# Side-chain swaps in a nanobody against a Mesorhizobium DUF465 protein

The surface that this nanobody covers on its target, a DUF465 domain-containing protein from Mesorhizobium, is made of helices bearing both hydrophobic and polar side chains, together with a proline-rich N-terminal loop.

Target sequence: MQMARIRPIDPPPLLVWSELAAIDRLQGQREELIRRIKLLPPRSFRRVELEARLRLVTAQQLELQASIRDRR

Starting nanobody: QVQLVESGGGLVQAGDSLRLSCAASGRTFGSRSMGWFRQALGKEREFVAVILWNDDFTYYTDSVKGRFTISRDNAKNTVYLQMNSLKPEDTAVYYCARIHFGDYSGSSSDPVGFYWGQGTQVTVSS

Modelled complex:
């Protein structure tokens, strides 16, 4: 991927950026699951399986988001 | 290529509000993470706010929490920074950034990448 106008600067503290990256990766997984689910017949075994997986990934993402917001 | 154009900066008085806009164009805008950074004269560029894919997850630097709000309008390919209760210390050039999280694994790998706009000046007088 070619990027114009990138400047080398230090990012914010590493811990925050690693958690944000994880949330972003989980969002990508959720989007892919949603896309695949839409292509499958209603009530098919495969669709039900992917919907269950989507619920698990969504829960993981919400837990991580809450952890960042509730940092003490 | 991605182009980011900030607008909405200006001179205001302490306590005022201002809304910055960042219009994105180019090959791939999508649901990517966007952020705002600022650089005061003589200082290093610092993080202000980030928004991931939509308005549901945002994160702010401590000095702006409760005063600034980042949001996005994907139909317009635009990210906003609503700045309320402005203070003289908020004076800076504000930069919009598209944030590219690589295949981050915590131990090695792809660095966070930034695509920067040209910046817009915000000046808050007392």
């Amino acid at each position: 991927m070619q990027m114009a106008r990138i400047r080398p600067i230090d990012p914010p503290p590493l811990l925050v950026w690693s958690e944000l990256a994880a949330i972003d990766r989980l969002q990508g997984q959720r989007e892919e699951l949603i896309r695949r689910i839409k292509l499958l017949p209603p009530r098919s075994f495969r669709r039900v399986e992917l919907e269950a997986r989507l619920r698990l990934v969504t829960a993981q993402q919400l837990e991580l988001q809450a952890s960042i917001r509730d940092r003490r | 290529q991605v182009q980011l154009v900030e607008s909405g900066g200006g001179l205001v008085q302490a306590g005022d509000s201002l809304r910055l806009s960042c219009a994105a164009s180019g090959r791939t805008f999508g649901s990517r993470s966007m952020g705002w950074f600022r650089q005061a004269l003589g200082k290093e560029r610092e993080f202000v706010a980030v928004i991931l894919w939509n308005d549901d997850f945002t994160y702010y630097t401590d000095s702006v929490k409760g005063r600034f709000t980042i949001s996005r309008d994907n139909a317009k390919n635009t990210v906003y920074l609503q700045m309320n209760s402005l203070k003289p210390e908020d004076t800076a050039v504000y930069y919009c950034a598209r944030i590219h999280f690589g295949d981050y694994s915590g131990s090695s790998s792809d660095p966070v990448g930034f695509y920067w706009g040209q910046g817009t000046q915000v000046t808050v007088s007392s």

All structures and outcomes described here are computed predictions, and none has been tested by experiment. Numbering is sequential along each chain and follows no antibody scheme. Each trial modifies the best design so far, called the parent, and is compared with it.

## Trial 1: W53Q/Y104V/F114L

In the starting binder, W53 of CDR2 rests against target Q27. In CDR3, Y104 touches target S18 and A21, and F114 meets target P11 and W17. With W53Q/Y104V/F114L installed, the nanobody is predicted to be a superior binder, and it becomes the parent.

The pose shifts. Q53 hydrogen-bonds to target D24, V104 touches target A21 and R25, and L114 keeps only P11. Giving the acidic D24 an amide partner plausibly helps, although the effects of the swaps cannot be separated.

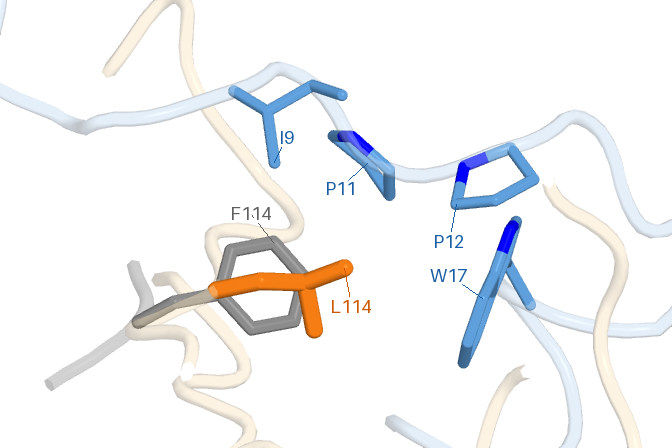
F114L beside target I9, P11, P12 and W17, with the old side chain gray, the new one orange and target residues blue. Dashes in these pictures mark polar contacts in a single prediction; the text goes by what most predictions agree on, which may be fewer bonds.

## Trial 2: N54G/D55N

In CDR2, N54 hydrogen-bonds with target Q27 and E31, while D55 touches target Q27 and bonds to Q65. Here N54G/D55N raises predicted binding, and both swaps are carried forward.

G54 only grazes its former partners, but N55 keeps the contacts of the aspartate and adds a hydrogen bond to target Q61. An amide can both donate and accept hydrogen bonds, which may suit this glutamine-rich patch, and glycine may ease the turn of the loop.

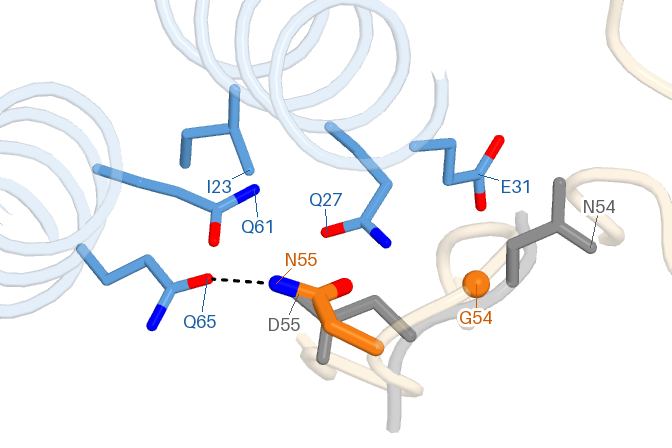
N54G/D55N with target I23, Q27, E31, Q61 and Q65.

## Trial 3: G54R/F57Y

Binder G54 lies near target Q27 and E31, and F57, also in CDR2, sits against target L20, I23, Q65 and R69. The predicted outcome for G54R/F57Y, relative to the parent, is a loss.

R54 forms salt bridges with target D24 and E31, yet Y57 gives up target R69, and binder N55 loses its bond to Q61. The new charge pairs apparently fail to compensate for disturbing the fit of CDR2.

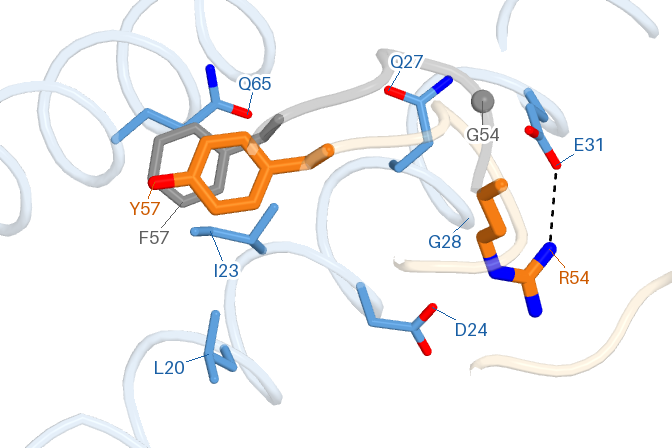
G54R/F57Y with target L20, I23, D24, Q27, E31 and Q65.

## Trial 4: F57I/G113V

Binder F57 spans the target helices from L20 and I23 to Q65 and R69, whereas G113 in CDR3 has no steady contact. With F57I/G113V installed, the nanobody is expected to be an inferior binder.

In a shifted pose, V113 reaches target P11, I57 touches only target Q61 and Q65, and N55 trades its bonds to those glutamines for one to Q27. Isoleucine probably cannot cover the hydrophobic patch as the flat ring does.

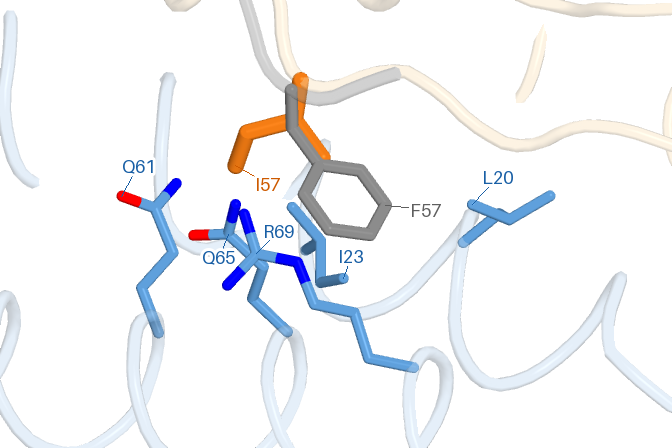
F57I with target L20, I23, Q61, Q65 and R69.

## Trial 5: G54Q/Y59L/F101V

Binder G54 skims target Q27 and E31, Y59 in CDR2 contacts target V16 and I68, and F101 in CDR3 nestles among target W17, L20, A21 and D24. Here G54Q/Y59L/F101V sharply lowers predicted binding.

The variant cannot be placed reliably, so its contacts are unknown. Shrinking two aromatic side chains likely removes much of the packing against the helices.

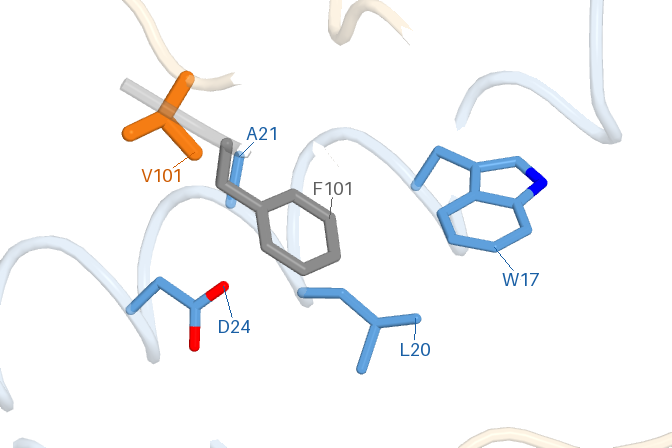
F101V with target W17, L20, A21 and D24.

## Trial 6: F57V/G102W/L114F

Binder F57 covers the patch around target L20 and I23. In CDR3, G102 has no steady partner, and L114 now only brushes target I6. Against the parent, the computed outcome for F57V/G102W/L114F is a large loss.

No dependable pose emerges to explain it. Removing the ring at 57 and crowding CDR3 with tryptophan are both possible causes.

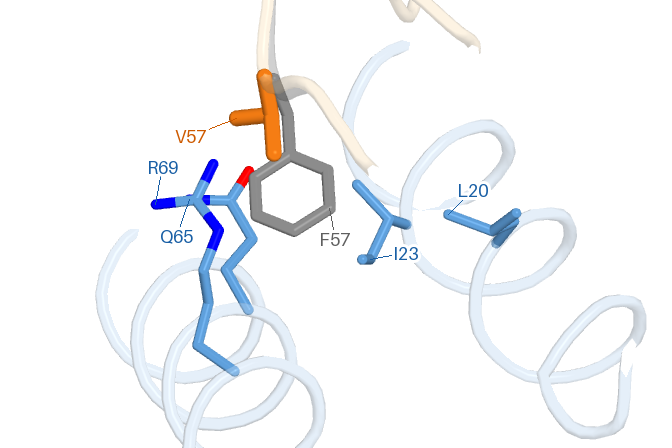
F57V, with the variant laid onto the parent's pose, near target L20, I23, Q65 and R69.

## Trial 7: N55G/T58S

Binder N55 touches target Q27 and hydrogen-bonds to Q61 and Q65, while its CDR2 neighbor T58 bonds with target R69. With N55G/T58S in place, the nanobody is predicted to bind less well.

G55 has no steady contact, and S58 scarcely reaches R69. Losing these polar links is the likely cost, which suggests that they help to seat CDR2.

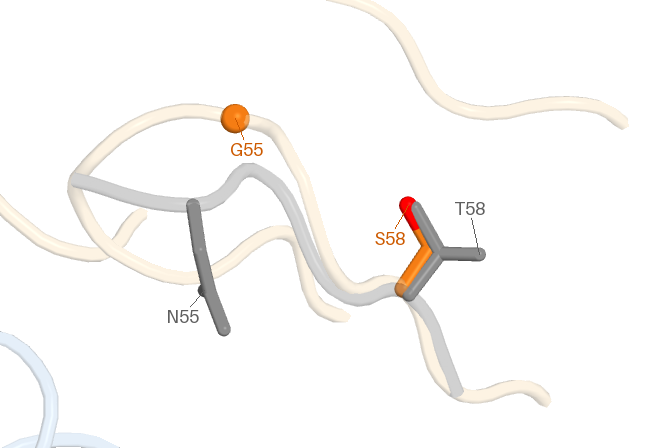
N55G/T58S, with the parent laid onto the new pose and no target residue close enough to draw.

## Trial 8: V104Y/V112A/L114I

In the parent's CDR3, V104 and V112 make no steady contact, and L114 grazes target I6. Here V104Y/V112A/L114I raises modelled binding, giving a new parent with the original tyrosine restored at 104.

The pose shifts and CDR3 pairs with the target's N-terminal loop, through backbone-to-backbone hydrogen bonds from A112 to target I6 and from I114 to target A4. I114 also lies against target I6, P13 and W17, and Y104 against I6 and W17. Binder F37, P111 and Y115 pick up target P13, R5 and Q2, respectively. Beta-branched isoleucine favors an extended backbone and may promote this pairing, though the gain belongs to the swaps as a set.

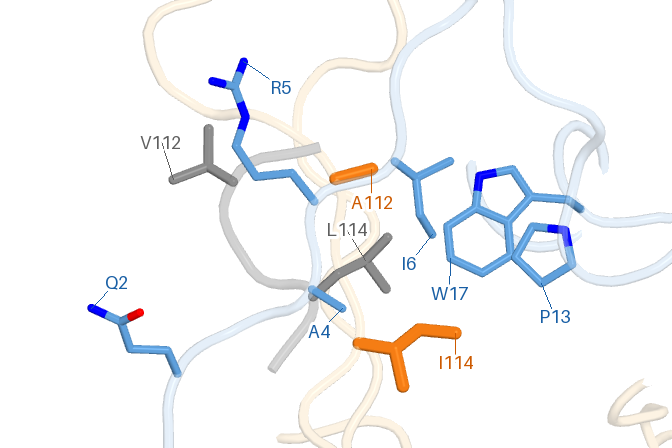
V112A/L114I with target Q2, A4, R5, I6, P13 and W17.

## Trial 9: G30S/S33V

In CDR1, G30 has no steady partner and S33 lightly touches target D24. The predicted outcome for G30S/S33V, compared with the new parent, is a loss.

S30 still makes no steady contact, while V33 presses on D24. The pose shifts, and binder Q53 loses its bond to that aspartate. A nonpolar group beside the carboxylate may displace a more suitable polar partner.

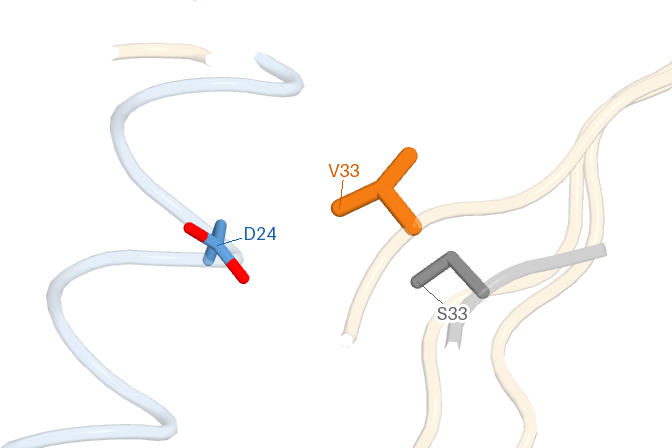
S33V with target D24.

## Trial 10: D110I/P111S/I114Y

In CDR3, D110 has no steady contact and P111 leans on target R5. I114 bonds to the backbone of target A4 and touches I6, P13 and W17. With D110I/P111S/I114Y installed, the nanobody is predicted to be a far inferior binder.

In the altered pose, I110 finds target W17 and S18, S111 leaves R5, and Y114 makes only glancing contacts. Binder N55 also loses target Q27 and Q61, so the disturbance appears to spread to CDR2.

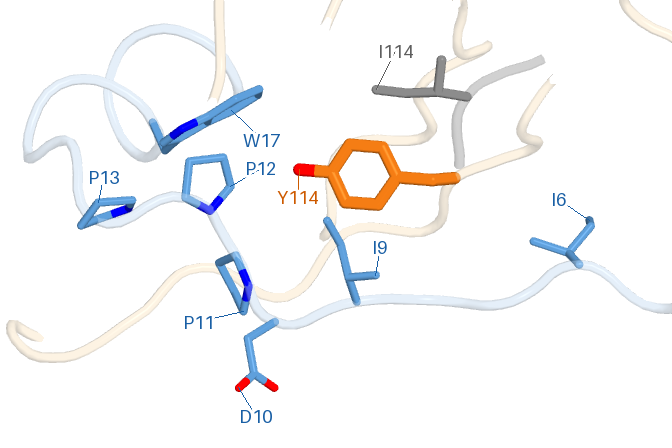
I114Y with target I6, I9, D10, P11, P12, P13 and W17.

## Trial 11: P111S/I114Y

This trial leaves binder D110 alone while replacing P111, the partner of target R5, and I114, the partner of target A4, I6, P13 and W17. Here P111S/I114Y lowers predicted binding.

The pose moves, S111 has no steady contact, Y114 keeps only W17, and binder Y104 loses target I6 and W17. The hold on the N-terminal loop seems to loosen. Since the loss is smaller than in trial 10, D110I probably does further harm in that background.

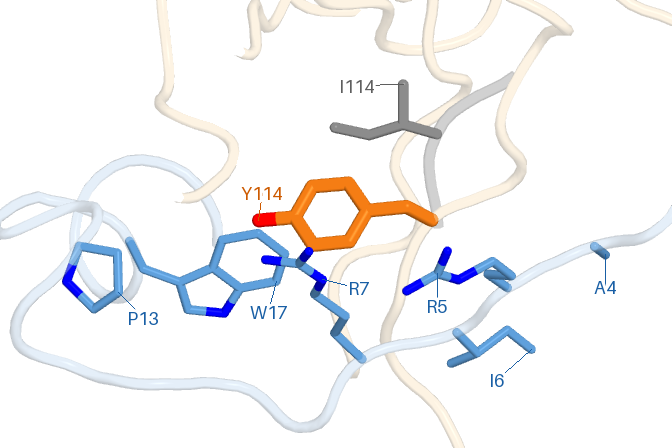
I114Y with target A4, R5, I6, R7, P13 and W17.

## Trial 12: L52F/D110I/I114Y

L52 in CDR2 lies against target L20 and I23. Binder D110 has no steady partner, and I114 links the target's loop to its W17. Relative to the parent, the computed outcome for L52F/D110I/I114Y is a large loss.

The pose shifts, leaving I110 and Y114 without steady contacts. F52 extends to target D24, while binder Q53 loses its bond there and F57 loses target L20. Both CDR2 and CDR3 appear to be unseated.

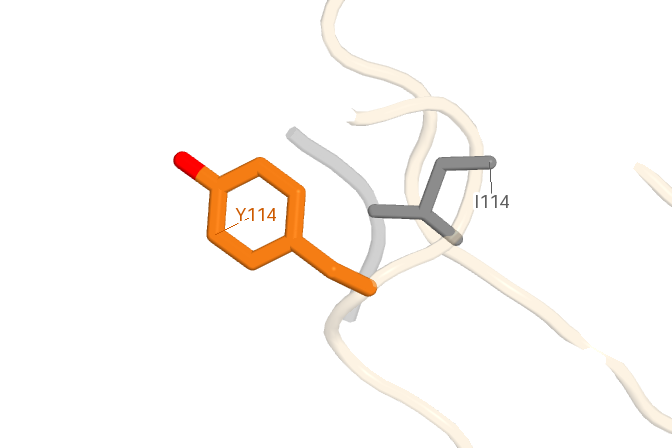
I114Y, with the parent laid onto the new pose and no target residue near enough to show.

## Trial 13: L52Y/Q53F/I114F

Binder L52 touches target L20 and I23, Q53 bonds to target D24, and I114 engages target A4, I6, P13 and W17. With L52Y/Q53F/I114F in place, the nanobody is expected to bind far less well.

The complex is too uncertain for contacts to be read. The added rings may overfill sites suited to smaller residues, and phenylalanine cannot replace the glutamine's hydrogen bond.

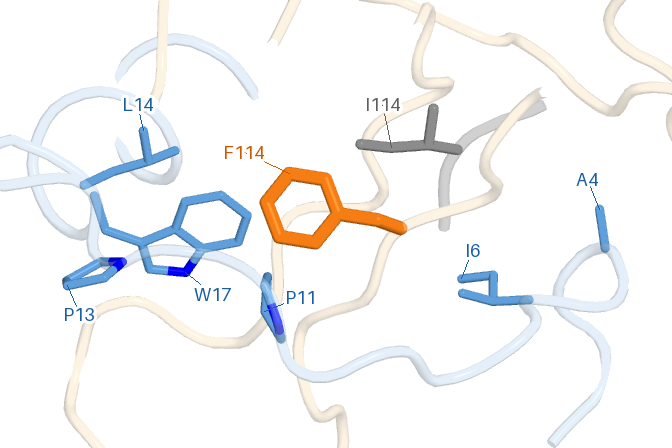
I114F with target A4, I6, P11, P13, L14 and W17.

## Trial 14: G30S/L52F

Binder G30 makes no steady contact, and L52 meets target L20 and I23. Here G30S/L52F greatly lowers predicted binding.

S30 gains no partner. As in trial 12, F52 reaches target D24, while binder Q53, F57 and F37 lose target D24, L20 and P13, respectively. The recurrence suggests that the ring crowds its neighbors, although a backbone effect of G30S cannot be excluded.

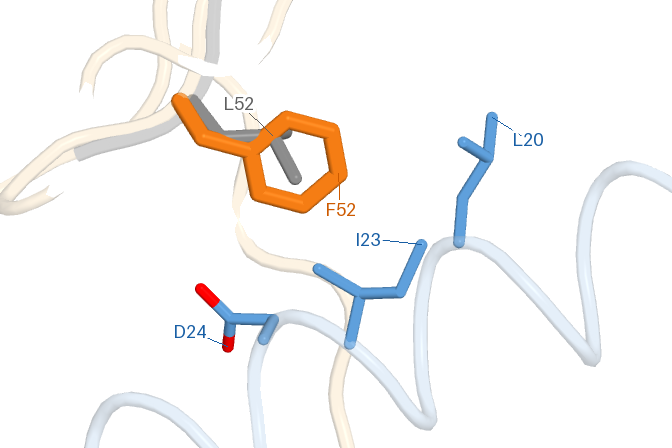
L52F with target L20, I23 and D24.

## Trial 15: A112V/I114Y

Binder A112 and I114 supply the backbone bonds to target I6 and A4. The modelled outcome for A112V/I114Y, set against the parent, is a loss.

Both bonds disappear as the pose shifts. V112 moves onto target W17, and Y114 hydrogen-bonds to W17 while touching target D10 and P11. These contacts seem a poor exchange for the backbone pairing.

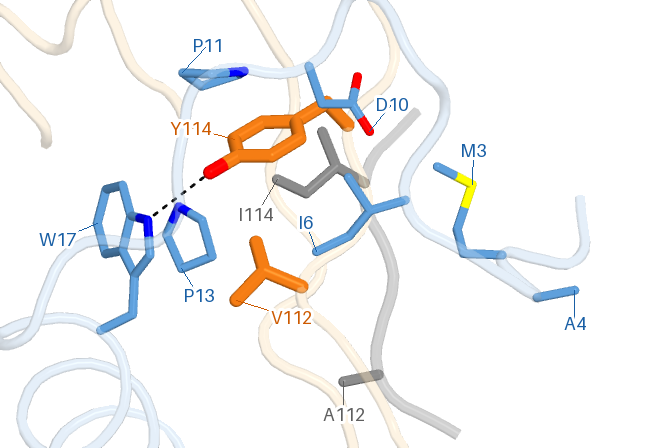
A112V/I114Y with target M3, A4, I6, D10, P11, P13 and W17.

## Trial 16: F57N/G106S/P111I

Binder F57 contacts target L20, I23, Q65, I68 and R69. In CDR3, G106 brushes target P8 and P111 rests on target R5. With F57N/G106S/P111I installed, the nanobody is predicted to be a much poorer binder, so the parent stands.

Without a reliable pose, the cause is uncertain. A small polar asparagine is probably ill suited to the largely hydrophobic site of F57.

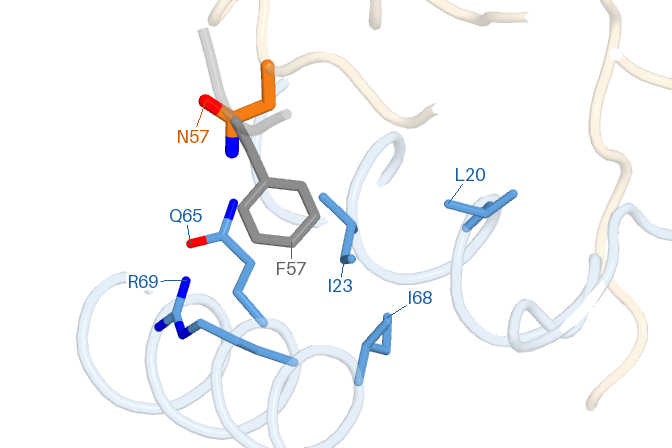
F57N with target L20, I23, Q65, I68 and R69.

## The resulting design: W53Q/N54G/D55N/V112A/F114I

The best design overall comes from trial 8, building on trials 1 and 2. It is predicted to bind far better than the starting nanobody, and its interface is modelled with moderate confidence.

Final sequence: QVQLVESGGGLVQAGDSLRLSCAASGRTFGSRSMGWFRQALGKEREFVAVILQGNDFTYYTDSVKGRFTISRDNAKNTVYLQMNSLKPEDTAVYYCARIHFGDYSGSSSDPAGIYWGQGTQVTVSS

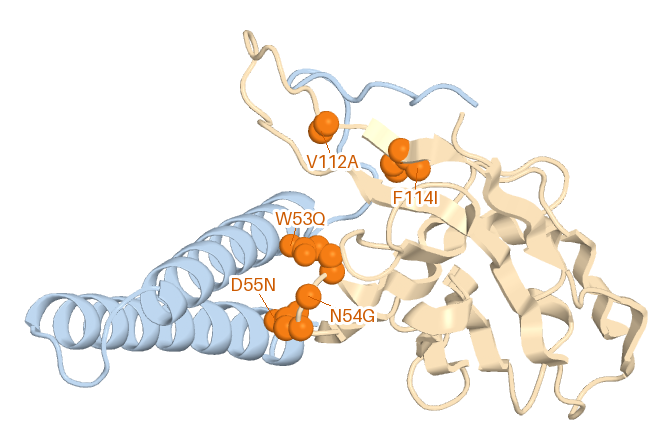
The whole final complex, with the target pale blue, the binder pale orange and side chains that differ from the start as orange spheres.

## What this target wants from a binder

On the helices, the predictions favor hydrophobic packing bordered by neutral amides. Binder F57, Y59 and F101 lay rings over target V16, W17, L20, I23 and I68, with a smaller leucine beside them at 52. Binder Q53 bonds to target D24, and N55, following a glycine at 54, bonds to target Q61 and Q65.

At the N-terminal loop, they favor backbone pairing with target A4 and I6, supported by a small alanine at binder position 112 and a branched isoleucine at 114. Binder Y104 bridges target I6 and W17, and P111 covers target R5.

The predictions disfavor designs that put rings at binder positions 52 or 114, replace F57, shrink Y59 and F101, or strip the polar contacts of N55 and T58. Because the swaps come in groups, these preferences remain inferences. New contacts, even salt bridges, are no assurance of stronger predicted binding when they displace this arrangement.